The target is a transcription initiation protein, or possibly one domain of it. Its binding site combines helices, loops and a few strand residues, with a nonpolar patch flanked by acidic side chains.

Target sequence: MTKYLISFPSEAMVVTEEDFPQVADAAHAVIEEAKAAGVYVFGGGIDEAVEPVLVTADGEIEAEIYRGSHLTGGFTVLELPNRAAAVHWAQKIAIACRCPQELREFMYDPAS

Starting minibinder, 67 residues: STVEDLNKYEFKFFLERVLREFLRTHRDDPEATRAEIERLRRLAPSDLPPEAFDRIVARVLRSFGLV

The predicted pose of the binder on its target:
Amino acid sequence: MTKYLISFPSEAMVVTEEDFPQVADAAHAVIEEAKAAGVYVFGGGIDEAVEPVLVTADGEIEAEIYRGSHLTGGFTVLELPNRAAAVHWAQKIAIACRCPQELREFMYDPAS
Amino acid sequence: STVEDLNKYEFKFFLERVLREFLRTHRDDPEATRAEIERLRRLAPSDLPPEAFDRIVARVLRSFGLV
Repeated sequence: MTKYLISFPSEAMVVTEEDFPQVADAAHAVIEEAKAAGVYVFGGGIDEAVEPVLVTADGEIEAEIYRGSHLTGGFTVLELPNRAAAVHWAQKIAIACRCPQELREFMYDPAS
Repeated sequence: STVEDLNKYEFKFFLERVLREFLRTHRDDPEATRAEIERLRRLAPSDLPPEAFDRIVARVLRSFGLV
């Protein structure tokens, strides 16, 4: 079993105001399906009401984060047996969110 | 489901998306932008703090170089 990150940045979701509630419902339904299958680890939307900050080793909090950081939008972490299963779940999420999903694989870490 | 059925968490995501799409075509029209922000404010769930709404608007405007 391997953990996979399935995500999209905010600009990838091009959905009308009228359709947004249906997209929200469909996304929640896929998450419930993943929970029922026992593969759901975590998921959520980045809260745009909260400014991201840079926290240094000295404990300083800085407003400027790394350039090119695109950690916006929605994120889902699933634990799945192989990459073919991860592609299948990423497709389910892409259909629900009406936008393509980025798929990344976490390295194995026995500490997590 | 309608926009009025969105909870405060869904509405935060909705607000960011709708305002960003609006600005892609109206970024040079501050009167239209102000009107759209006020229209979106009237759709907000009653349990969404006004300051959370304002922070999202500010972040989107900053991403377009408007503040």

All structures and binding outcomes here are computed predictions, not measurements.

In the starting complex, the binder's first helix lies against target Met13, Glu17 and Phe20. The second helix approaches target Glu17, and the third meets the target's acidic loop, Asp47 to Glu51. Substitutions are always in the binder, and each variant is compared with the reference, the best design so far.

Glu16Gly/Glu21Thr, in the first helix, is predicted to be a large improvement on the starting design. Glu21 only grazes target Val14, whereas Thr21 rests against target Val14 and Val15 and hydrogen-bonds to the Val15 backbone. Gly16 removes a negative charge near target Glu48, which gains a salt bridge with binder Arg17 and loses one with binder Arg59. Closer packing and reduced repulsion may both contribute. This variant becomes the reference.

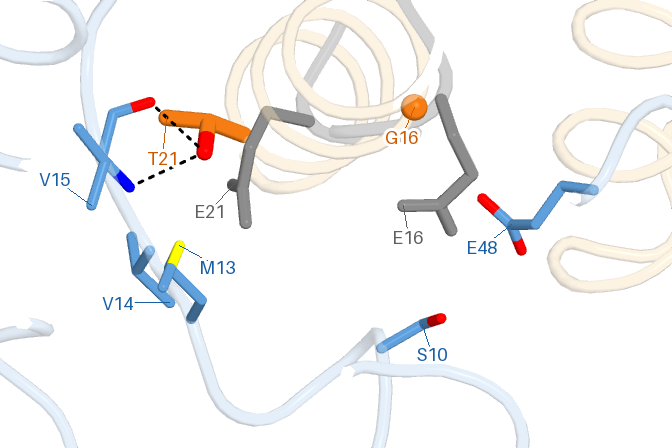
Glu16Gly/Glu21Thr beside target Ser10, Val14, Val15 and Glu48, with old side chains in gray, new ones in orange and target residues in blue. In every panel, a dashed line is a polar contact in that particular model; the discussion ignores those that don't recur across predictions.

Our model suggests that Arg17Val enhances recognition of the target. This first-helix position gives up a hydrogen bond to target Ser10 and the salt bridge with target Glu48, but valine keeps the contact with target Met13 and adds Val15 and Phe20. A compact hydrophobic side chain apparently suits this nonpolar patch better than a long, charged one. Val17 is carried forward.

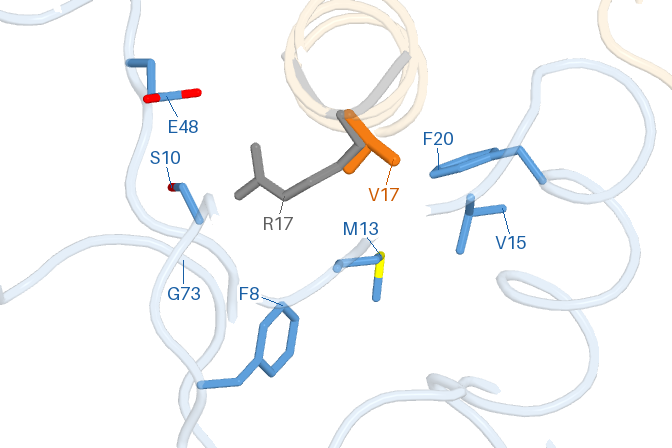
Arg17Val among target Ser10, Met13, Val15, Phe20 and Glu48.

With Val3Thr/Lys12Met, the binder is expected to bind less avidly. Position 3, in the opening loop, has only marginal contact in either form. Lys12, in the first helix, forms a salt bridge with target Asp47 that neutral methionine cannot make, which is the likelier source of the loss. The reference stands.

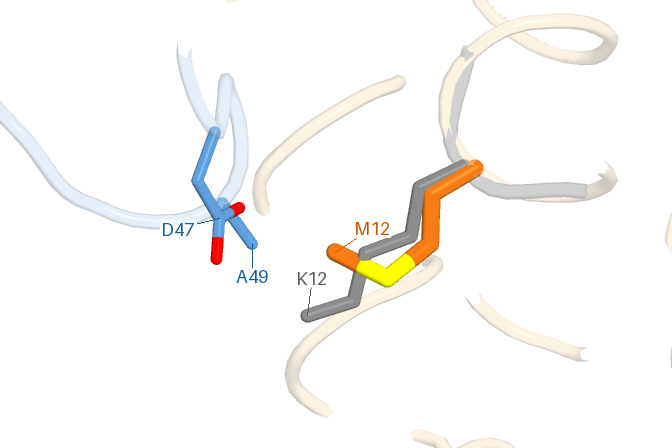
Lys12Met near target Asp47 and Ala49.

Carrying Glu10Gln/Lys12Tyr, the binder is predicted to bind far less readily. In the first helix, Gln10 loosens the contact with target His28, while Tyr12 lies against target Ala49 and abandons Asp47. A new salt bridge from binder Arg59 to target Glu51 seems not to compensate. Neither substitution is kept.

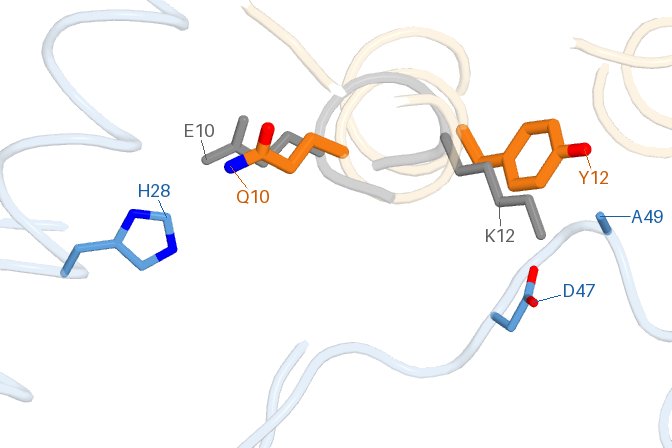
Glu10Gln/Lys12Tyr with target His28, Asp47 and Ala49.

Ser1Ala/Phe13Val gives essentially no predicted change from the reference, which is retained. At the binder's amino terminus, Ala1 loses the hydrogen bond to target Asp25. In the first helix, Phe13 reaches target Phe8, Met13, Phe20, Gly45 and Gly73, while valine keeps only Phe20. Binder Arg59 gains a salt bridge with target Glu51, but the contacts do not readily explain why so much packing is dispensable.

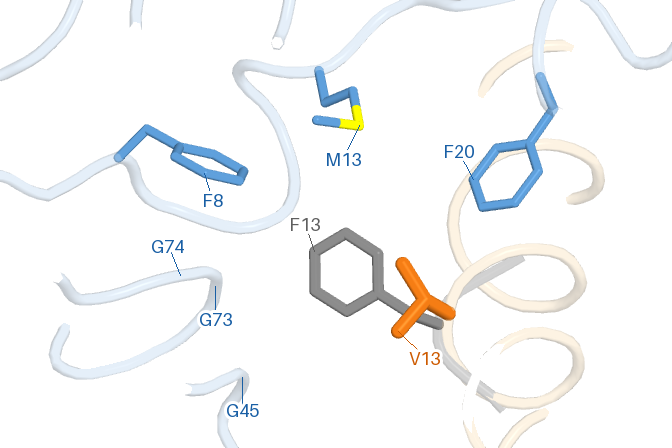
Phe13Val among target Phe8, Met13, Phe20, Gly45 and Gly73.

Modeling suggests that Arg20Asn hinders recognition. Arg20, in the first helix, lies against target Ser10 and pairs with target Glu48. The shorter, uncharged asparagine does neither, and binder Leu6, Phe13 and Arg59 also lose contacts. Reach and positive charge probably both matter here, and Arg20 stays.

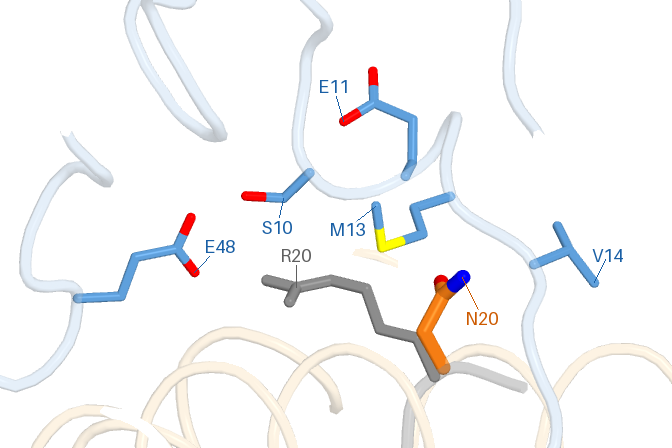
Arg20Asn near target Ser10, Glu11, Met13, Val14 and Glu48.

With Glu10His/Arg59Lys, the binder is expected to bind far less avidly. His10 hydrogen-bonds to target His28 and adds contact with target Ala24. In the third helix, however, Lys59 loses arginine's packing against target Glu48 and its hydrogen bond to the target Val50 backbone. Other contacts rearrange, with binder Leu6 and Phe13 both leaving target Phe20. The loss cannot be assigned to either substitution alone, and both are dropped.

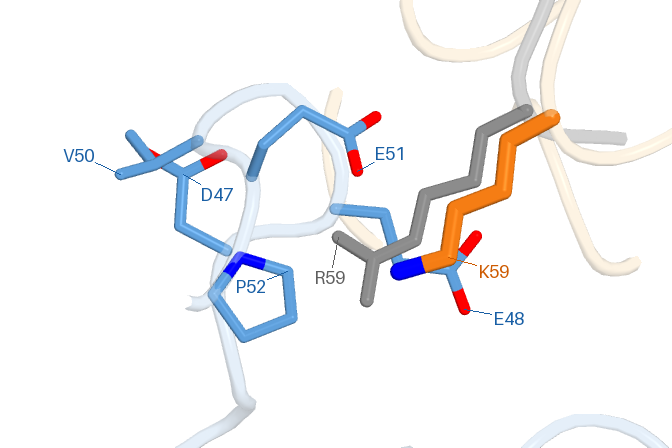
Arg59Lys beside target Glu48, Val50, Glu51 and Pro52.

Carrying Arg59His, the binder is predicted to bind about as before. Histidine loses the bond to the target Val50 backbone but stays against target Glu48 and hydrogen-bonds to it. Since the preceding variant's lysine scarcely reaches Glu48, engaging that residue may matter more than a positive charge. The reference is unchanged.

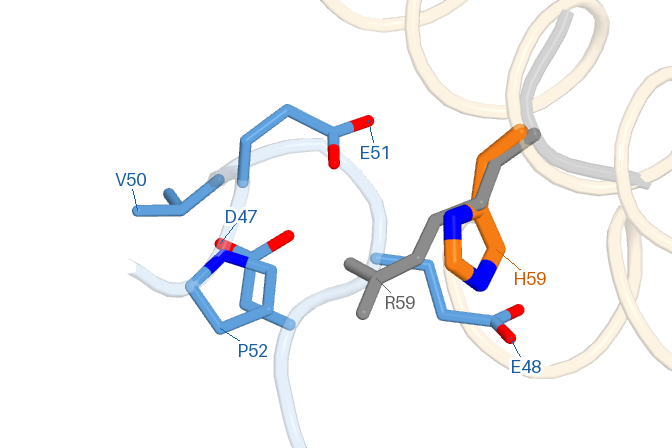
Arg59His beside target Glu48, Val50, Glu51 and Pro52.

Glu10Lys/Arg20Leu is a large predicted regression and is set aside. The model cannot place this binder reliably, so its contacts are unknown. Leucine cannot reproduce the salt bridge from Arg20 to target Glu48, and Lys10 reverses the charge beside target His28. Either could contribute.

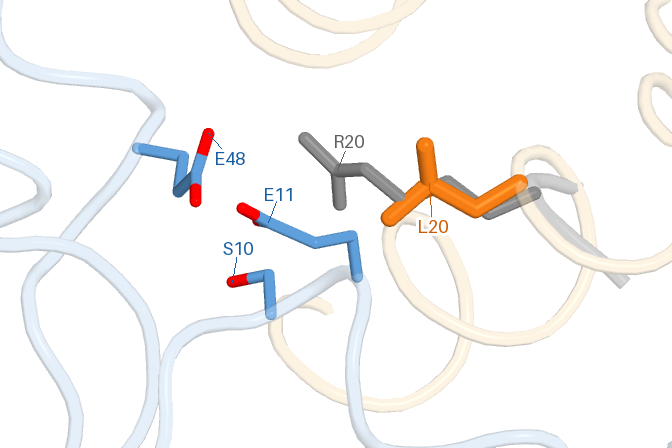
Arg20Leu with target Ser10, Glu11 and Glu48.

Our model suggests that Phe14Ala/Arg20Tyr greatly hinders recognition. Again, no dependable arrangement of the complex emerges. Alanine removes a first-helix ring that rests on target Glu17 and Phe20 in the reference, and tyrosine removes the charge that pairs with target Glu48. Their shares of the loss are unresolved, and the reference stands.

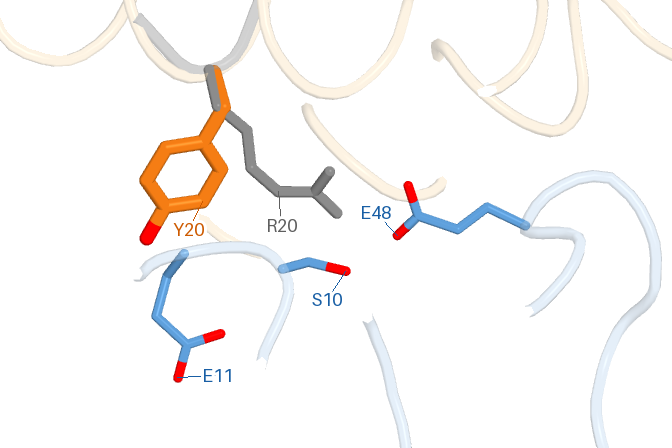
Arg20Tyr, laid onto the earlier design's pose, near target Ser10, Glu11 and Glu48.

With Phe14Asn, the binder is expected to bind much less avidly. Its position on the target is uncertain, but this time a single substitution is responsible. A small polar amide is presumably a poor replacement for a ring that covers target Phe20 and part of target Glu17. Phe14 is retained.

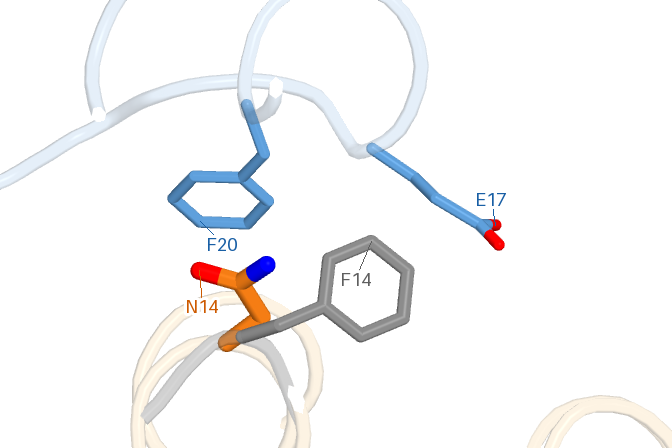
Phe14Asn with target Glu17 and Phe20.

Carrying Lys12Arg/Val17Ala, the binder is predicted to bind less readily. Arg12 preserves the salt bridge with target Asp47, though not the packing against it. Ala17 still meets target Met13 but falls short of Val15 and Phe20. Poorer coverage of the nonpolar patch is a plausible cause, although the arginine may share responsibility. Neither is kept.

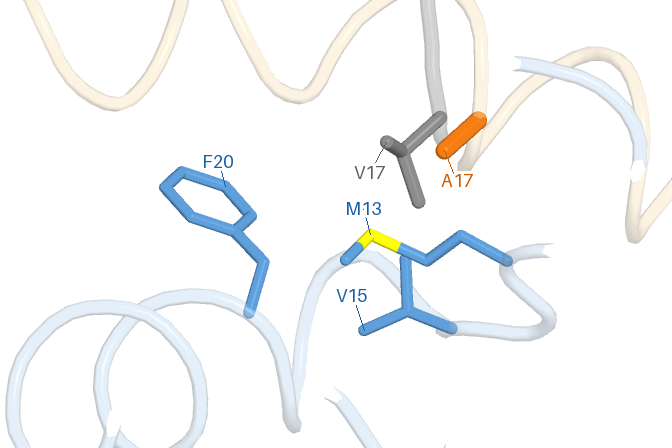
Val17Ala among target Met13, Val15 and Phe20.

Arg24Glu is a predicted regression from the reference. Arg24, late in the first helix, leans on target Val14, whereas glutamate finds no lasting partner. Besides losing that contact, the substitution may bring an unfavorable negative charge near target Glu11. Arg24 stays.

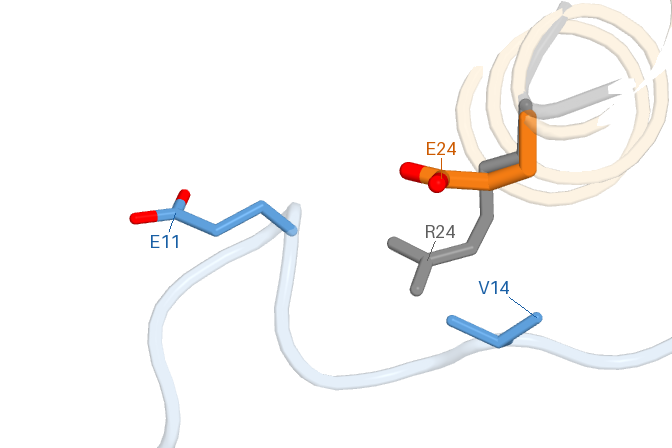
Arg24Glu near target Glu11 and Val14.

Modeling suggests that Phe13Val alone does not appreciably affect recognition. Valine again keeps only the contact with target Phe20, so the earlier tolerance does not depend on Ser1Ala. A residue with many neighbors is not necessarily an essential one. The reference keeps Phe13.

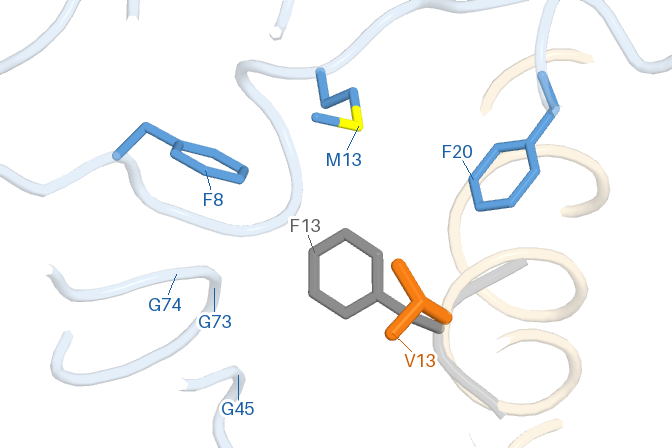
Phe13Val with target Phe8, Met13, Phe20, Gly45 and Gly73.

With Glu10Gln/Ala52Val, the binder is expected to bind much as before, and the reference stands. Gln10 again loosens the contact with target His28, while position 52, in the third helix, only brushes target Ala49 in either form. The tolerance of Gln10 here points to Lys12Tyr as the likelier cause of the large loss with Glu10Gln/Lys12Tyr.

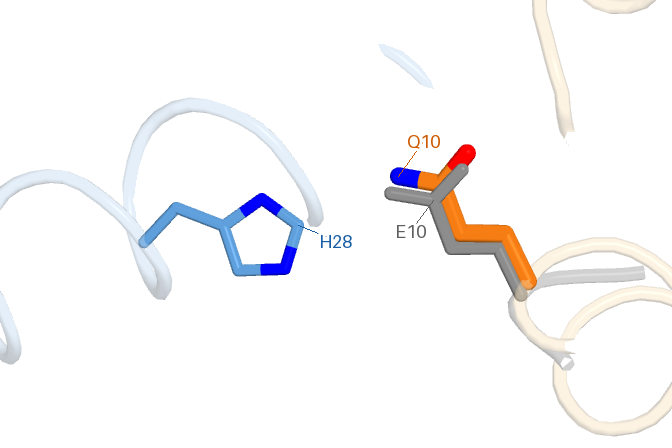
Glu10Gln beside target His28.

Carrying Lys12Met alone, the binder is predicted to bind less readily. Methionine is similar to lysine in size, yet it only skims target Asp47 and Ala49 and forms no salt bridge. This substitution is enough to account for the Val3Thr/Lys12Met result, and it implies that charge is what matters at position 12. Lys12 is retained.

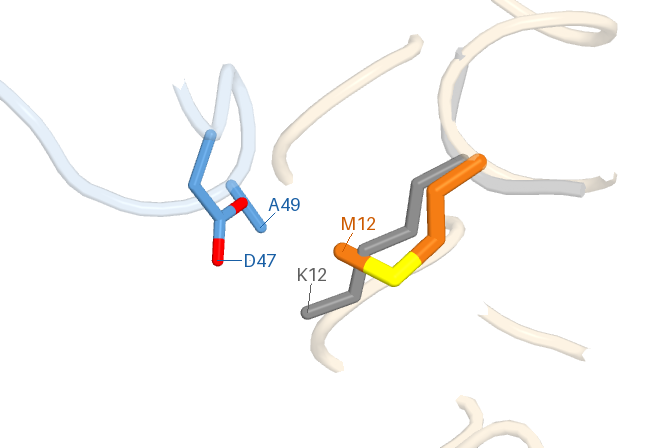
Lys12Met with target Asp47 and Ala49.

Leu6Phe/Glu36Lys is a predicted improvement on the reference. In the opening loop, Phe6 keeps leucine's contact with target Phe20 and extends to target Pro21, while binder Val18 also comes against Phe20. In the second helix, Lys36 replaces a like charge near target Glu17 with a salt bridge. Both changes make chemical sense, but neither is tested alone. The pair enters the reference.

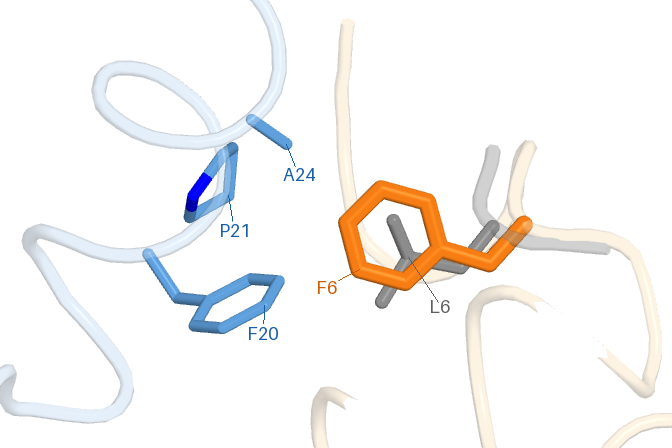
Leu6Phe beside target Phe20, Pro21 and Ala24.

Our model suggests that Gly16Ser/Asp28Gly leaves recognition about the same. Ser16 adds a hydrogen bond to target Glu48, and loop position 28 has no persistent target contact before or after. The new bond may merely replace one that the glutamate would make with water. The reference is unchanged.

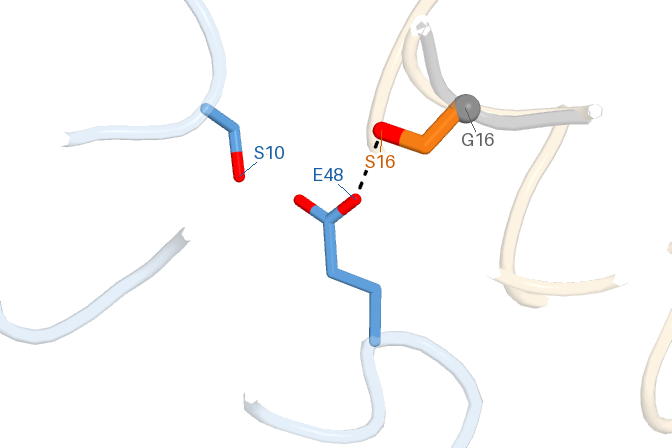
Gly16Ser near target Ser10 and Glu48.

The best design overall carries Leu6Phe/Glu16Gly/Arg17Val/Glu21Thr/Glu36Lys and is predicted to bind far better than the start, with a confidently modeled interface.

Final sequence: STVEDFNKYEFKFFLGVVLRTFLRTHRDDPEATRAKIERLRRLAPSDLPPEAFDRIVARVLRSFGLV

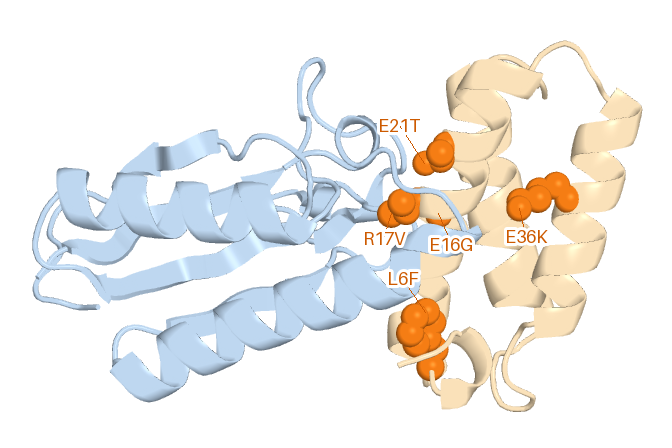
The whole final complex, with the target in pale blue, the binder in pale orange and side chains that differ from the start as orange spheres.

The predictions favor a binder that covers the target's nonpolar patch around Met13, Val15 and Phe20. The clearest preferences are an aromatic ring at binder position 14 and a compact hydrophobic residue such as valine at 17, while position 13 accepts either phenylalanine or valine. Binder Phe6, Thr21 and a small neutral residue at 16 are also favored, although their support comes from paired substitutions.

Around this patch, the predictions favor positive charges facing the target's acids: binder Lys12 with target Asp47, binder Arg20 with target Glu48 and, less certainly, binder Lys36 alongside Arg39 with target Glu17. They also favor arginine at binder position 24 and accept arginine or histidine at 59. The changes to avoid are removing the charge at 12 or 20, placing a small polar residue at 14, and setting acidic side chains beside the target's own.